Notes on a minibinder for a Daphnia Copia-like domain

The surface covered by the binder ran from a group of helices, across an exposed loop, to a stretch rich in acidic residues. It belonged to a retrotransposon Copia-like N-terminal domain-containing protein from Daphnia, possibly represented here by a single domain.

Target sequence: MNSAHKDVSHIAKYDGANFSLWKLGLFVLLEQNDLIDVTTGVFTLPEQAGEEIDEDIEDGIEDWRRKDVRARGFILSTTELSQQRLLISCTTAHQMWRTLSAQHLEHAADNRLDVQARFYSY

The starting binder had 69 residues, arranged as two helices joined by a short loop.

Starting sequence: MSKKEKRLKKLEKRLKKKAKRLRKRHREHLERLREEMGPFLPDSAFDRGERLYNQFLADAIRRALRRAA

Backbone model:
Amino acid sequence: MNSAHKDVSHIAKYDGANFSLWKLGLFVLLEQNDLIDVTTGVFTLPEQAGEEIDEDIEDGIEDWRRKDVRARGFILSTTELSQQRLLISCTTAHQMWRTLSAQHLEHAADNRLDVQARFYSY
Amino acid sequence: MSKKEKRLKKLEKRLKKKAKRLRKRHREHLERLREEMGPFLPDSAFDRGERLYNQFLADAIRRALRRAA
């Protein structure tokens, strides 16, 4: 049995229409690598909240940045080229995640309106 | 209490005051994040984020006091 066929980290690439499936695989990968909190933004640095970096709390900065770099790599490697273009101006993994999440929310709203229009058009 | 112990206690008090301010701002960040990203994240993620930030600050204070000792 080939272990590559059983790899639970196999990730469908995000193509703009499969957000839920992509998120499922991405979040497993981020959890396995301890990157989820940096990516979701629930753990952030003071400078990202508008605070200046203080020498007394500087110790965690390098660890956070290393995790951020890794998380950005996972997002890019699991995203089709057409979607990567949306991420060019992003400087953190959270910004990338937020950008693709916002796109999905807009698509879901558009699809709902289109279904309603067809249903009520008589 | 020795002169060194008094100096370290003053430093600890200053660092804890700074940490209180930083925790407040991180809570404000989490509030904004919940408004914007709540549909994509479970409530437990925000609780974990707050816990991790508090631990980060406590660890930073401990290391700063250790360096000053």

Nothing here was measured: the structures were predicted, and every outcome was inferred from them. Each design was made from, and compared with, the best one so far, called the baseline.

The first design put arginine in place of Leu22, a residue of the binder's first helix that lay against target Pro46, Glu51 and Ile57. It ranked better and became the baseline. Arginine kept the latter two contacts, hydrogen-bonded to the backbone of target Glu52 and paired with Asp54, although binder Arg21 lost its salt bridge. A long, positive side chain probably suited this acidic stretch.

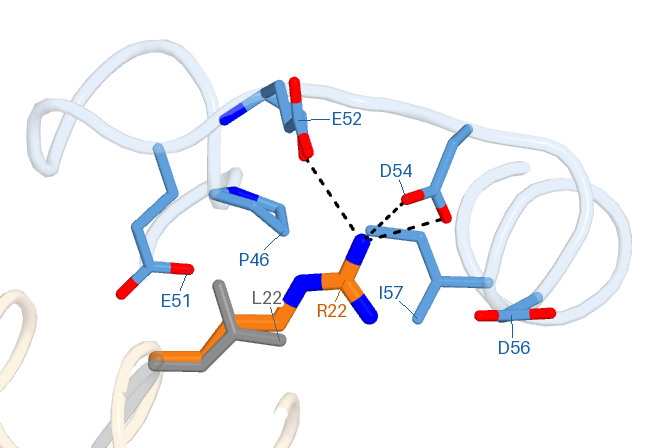
Arginine (orange) in place of Leu22 (gray), with target residues including Glu51, Glu52, Asp54 and Ile57 in blue. Dashes in these pictures mark polar contacts in a single prediction; some don't hold up in repeat predictions, and the text doesn't count them.

Next came leucine in place of Phe40, which ended the first helix among target Phe19, Lys23, Trp97, Ser101, His104 and Leu105. Predicted binding was stronger, and the change was kept. Leucine retained target Phe19, Ser101, Leu105 and the backbone hydrogen bond to Lys23. It may have fitted this largely nonpolar patch more comfortably, though no added contact explained the gain.

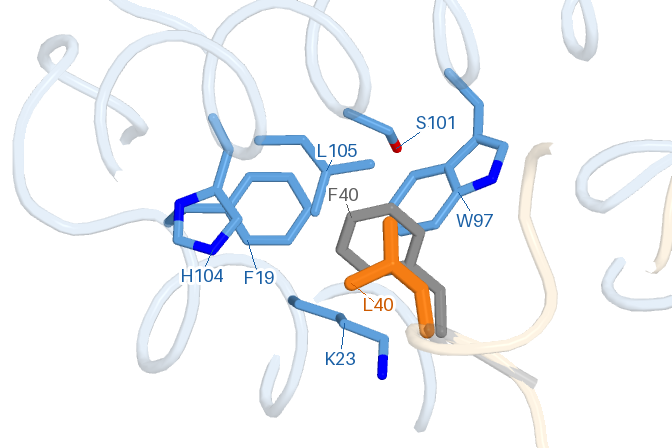
Leucine in place of Phe40, near target Phe19, Trp97, Ser101 and Leu105.

Glycine in place of Pro42 altered a binder loop residue with no lasting target contact. The design ranked worse and was dropped. Glycine made no stable contact either, so the cost may have come from loosening the turn between the helices.

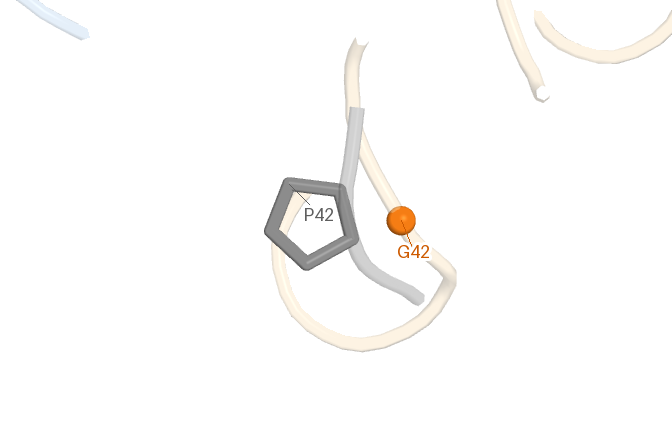
Glycine in place of Pro42, with no target residue near enough to draw.

One design combined leucine in place of Arg22, aspartate in place of Leu40 and isoleucine in place of Ala45. Arginine had paired with target Asp54 and Asp56, leucine had occupied the Phe19 patch, and alanine, on the second helix, had grazed Val42. The combination was computed to be highly unfavorable and was discarded. Isoleucine reached target Ile36 and Val42, but position 22 lost its salt bridges and aspartate kept only the backbone bond. Either loss could have contributed.

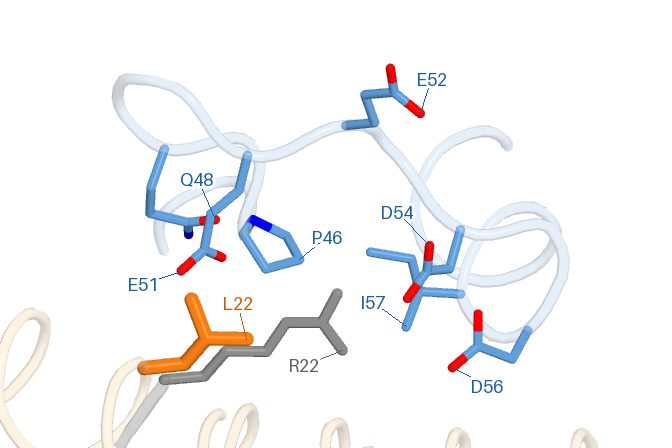
Leucine in place of Arg22, near target Pro46, Glu51, Asp54 and Asp56.

Glutamine was tried in place of Met37, which rested on target Trp97 and Ser101 from the first helix. The ranking was essentially unchanged, and the baseline stood. Glutamine hydrogen-bonded to both residues, apparently an even trade for the packing.

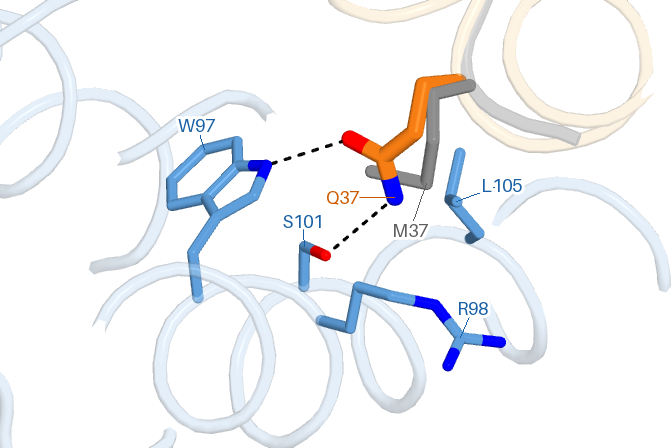
Glutamine in place of Met37, near target Trp97 and Ser101.

Tyrosine in place of Arg21 came with glutamine in place of Glu50 and asparagine in place of Tyr53. The old residues had, respectively, paired with target Glu51, brushed Val42, and leaned on Phe43 and Pro46. The design was level by the score and was not adopted. The replacements made glancing contacts at most, while binder Phe56 gained target Pro46. None of the original side chains appeared essential.

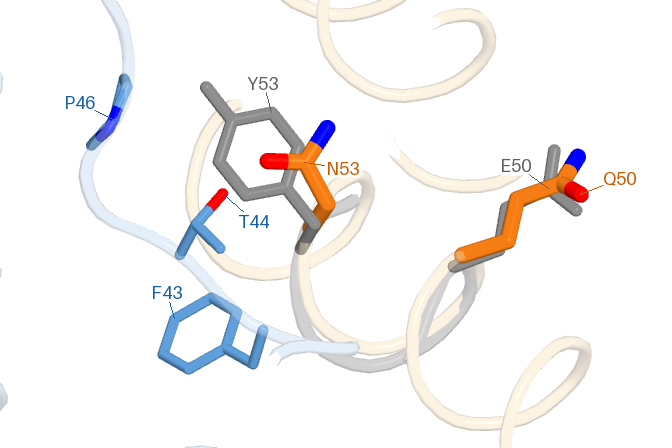
Asparagine in place of Tyr53 and glutamine in place of Glu50, with target Phe43, Thr44 and Pro46.

Another design carried lysine in place of Arg22, isoleucine in place of Leu30 and methionine in place of Phe56. On the target, arginine had engaged the acidic stretch, leucine Val42, and phenylalanine Phe43, Ile57, Gly60 and Ile61. The modelled interaction got much weaker, so none was kept. Lysine still formed salt bridges and isoleucine still met target Val42, but methionine touched only Phe43 and Pro46. Losing the ring was a plausible cause, though not isolated here.

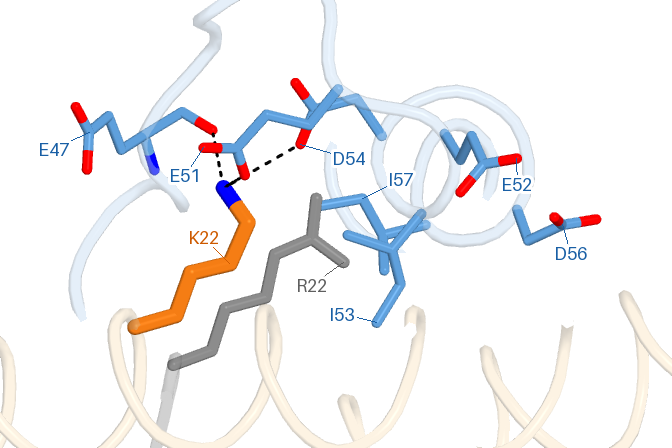
Lysine in place of Arg22, near target Glu47, Glu51, Ile53 and Asp54.

Phenylalanine in place of Tyr53 removed the hydroxyl from a second-helix ring lying on target Phe43 and Pro46. Predicted binding held steady, and tyrosine stayed. Both contacts persisted, suggesting that the hydroxyl added little.

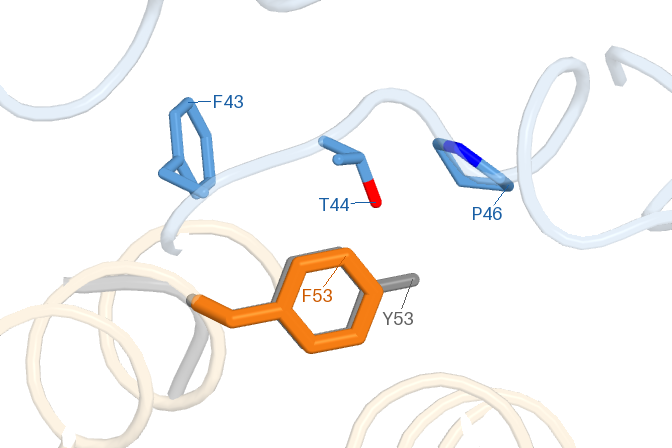
Phenylalanine in place of Tyr53, beside target Phe43, Thr44 and Pro46.

Serine went in place of Phe56, whose ring reached from the second helix to target Phe43, Ile57, Gly60 and Ile61. This was inferior by the score and was set aside. Of those partners serine kept only Phe43, and several salt bridges rearranged elsewhere. It was probably too small and polar to span the target's loop and adjoining helix.

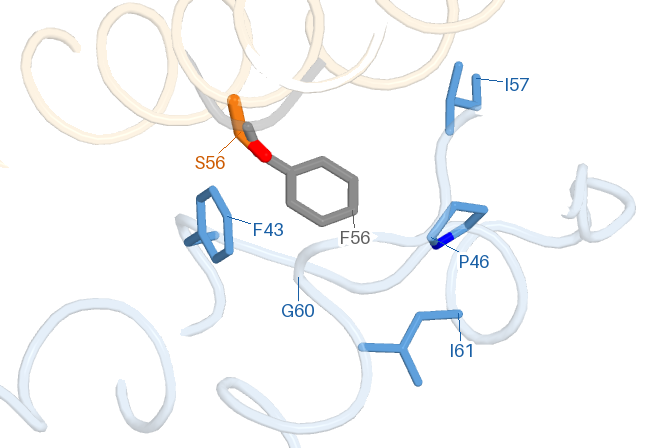
Serine in place of Phe56, with target Phe43, Ile57, Gly60 and Ile61.

Arginine in place of Asp59 reversed a second-helix charge that had no regular partner on the target. The change was computed to be neutral and was not retained. Arginine found no partner either, and new contacts elsewhere, including binder Arg67 with target Glu55, brought no evident benefit.

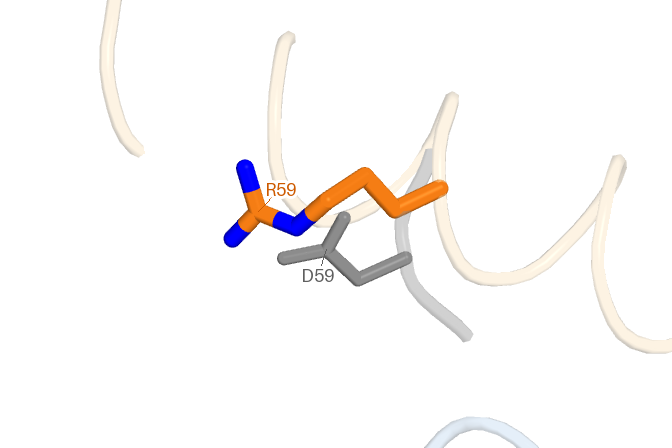
Arginine in place of Asp59, with no target residue close enough to show.

Glutamate was then put in place of His26, which hydrogen-bonded from the first helix to the backbone of target Val42. Predicted binding was far weaker, and histidine stayed. Glutamate merely skimmed target Val42, Phe43 and Thr44. The lost bond was the likely cause, perhaps compounded by bringing negative charge toward an acidic surface.

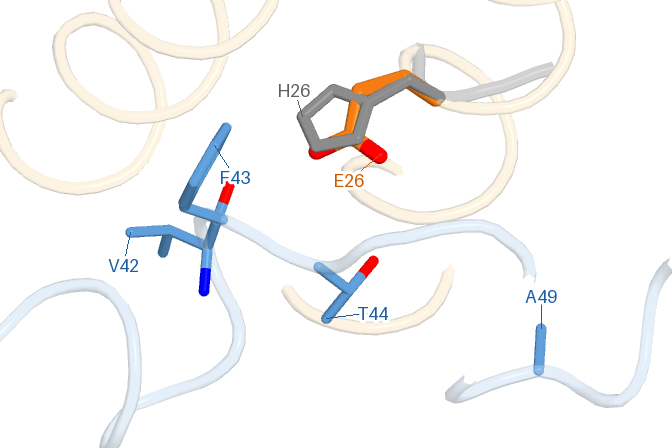
Glutamate in place of His26, near target Val42, Phe43 and Thr44.

One helical turn along, phenylalanine went in place of His29, which bonded to the backbone of target Gly41 and touched Thr44 and Ala49. The design ranked far worse and was dropped. Only the contact with target Thr44 remained. Phenylalanine's ring cannot form histidine's hydrogen bond, which probably mattered more than aromatic bulk.

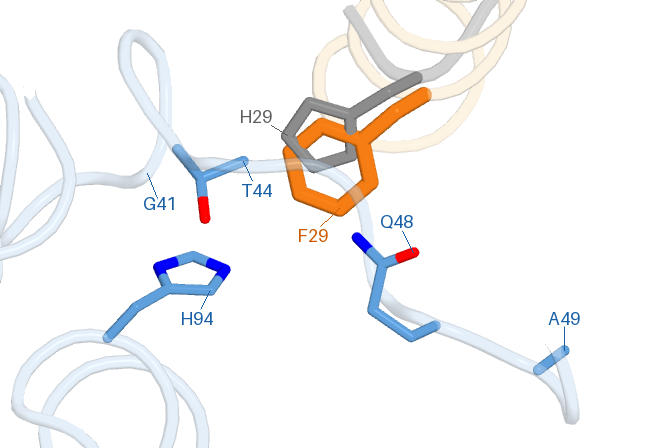
Phenylalanine in place of His29, near target Gly41, Thr44 and Ala49.

Tyrosine in place of Leu33, valine in place of Leu40 and methionine in place of Arg48 were tried together. The originals had, in order, covered target Gly41 and Val42, occupied the Phe19 patch, and paired with Asp37. The result was greatly inferior by the score, leaving the baseline intact. Tyrosine bonded to target Thr40 and His94, valine exchanged Ser101 for Trp97, and methionine traded the salt bridge for packing against Ile36. Binder His29 also lost its bond to target Gly41, suggesting a disturbed fit that could not be assigned to one change.

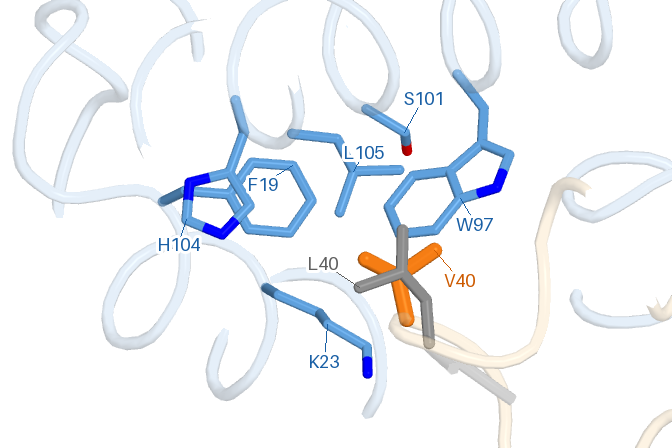
Valine in place of Leu40, among target Phe19, Trp97, Ser101 and Leu105.

Arginine in place of Leu40 was combined with tryptophan in place of Phe46 and leucine in place of Arg67, both on the second helix. Their former target partners were the Phe19 patch, Val42 and Asp59, respectively. The modelled interaction weakened sharply, and the design was discarded. Arginine held only target Leu105, and the other two made no lasting contact. Binder His26 lost its hydrogen bond and binder Leu41 left target Phe27, so the damage seemed to spread beyond the changed sites.

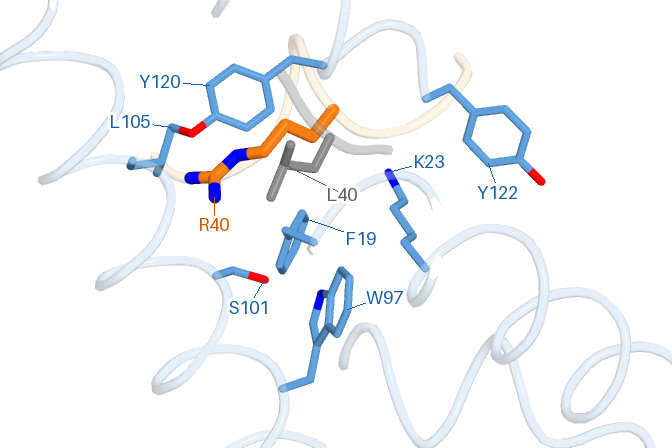
Arginine in place of Leu40, with target Phe19, Lys23, Trp97 and Leu105.

Proline in place of Leu15 changed a first-helix residue that touched target Asp56. The ranking hardly moved, and leucine was retained. Proline had no persistent contact, while binder Arg63 picked up target Asp56. Since proline usually disrupts helices, this segment may have contributed little.

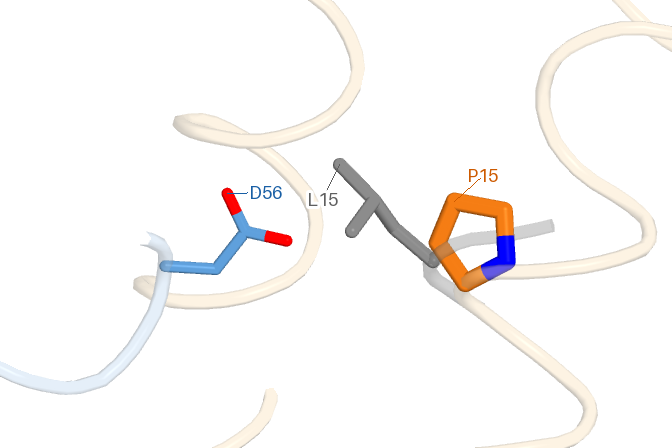
Proline in place of Leu15, with target Asp56.

A further design had asparagine in place of Lys18, glutamine in place of Met37 and alanine in place of Leu52. On the target, lysine had paired with Asp54, methionine had met Trp97 and Ser101, and leucine had touched Asp37 and Phe43. The set was computed to be favorable and became the baseline. Asparagine grazed target Glu51, glutamine bonded to Trp97 and Ser101, and alanine kept Phe43. Binder Leu11 and Arg14 gained target Glu52, and binder Leu15 gained target Ile53, suggesting that the first helix had resettled. Glutamine alone had been neutral, so the gain probably required at least one of the other changes.

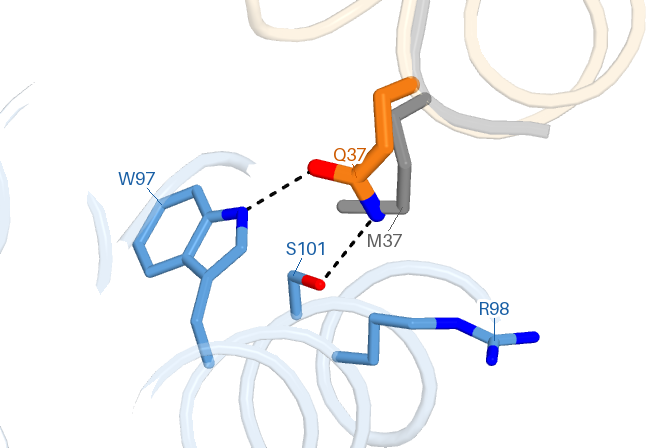
Glutamine in place of Met37, beside target Trp97, Arg98 and Ser101.

That design was the best overall, carrying Asn18, Arg22, Gln37, Leu40 and Ala52. It ranked far better than the start, and its interface was predicted with confidence.

Final sequence: MSKKEKRLKKLEKRLKKNAKRRRKRHREHLERLREEQGPLLPDSAFDRGERAYNQFLADAIRRALRRAA

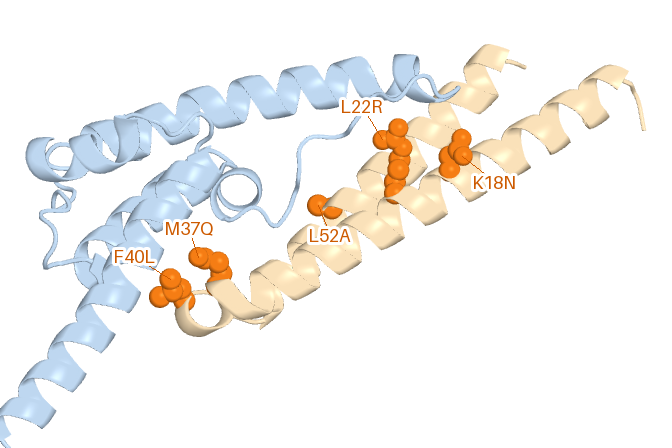
The final complex, with the target pale blue, the binder pale orange and side chains that differ from the start as orange spheres.

The predictions favored a binder that hydrogen-bonded to the target's loop backbone at Val42 and Gly41, using histidines at binder positions 26 and 29. They preferred leucine at binder position 40 for the Phe19 patch and a large aromatic ring at 56 between target Phe43 and Ile57. Arginine was preferred to leucine at 22, facing the acidic stretch, although its partners shifted and it ended against target Glu47. Binder positions 15, 37, 53 and 59 tolerated the replacements tried.

The predictions argued against glutamate at binder position 26, phenylalanine at 29, serine at 56 and glycine in place of the loop's Pro42. Charged residues or valine at 40 also looked best avoided, though they were only seen alongside other changes.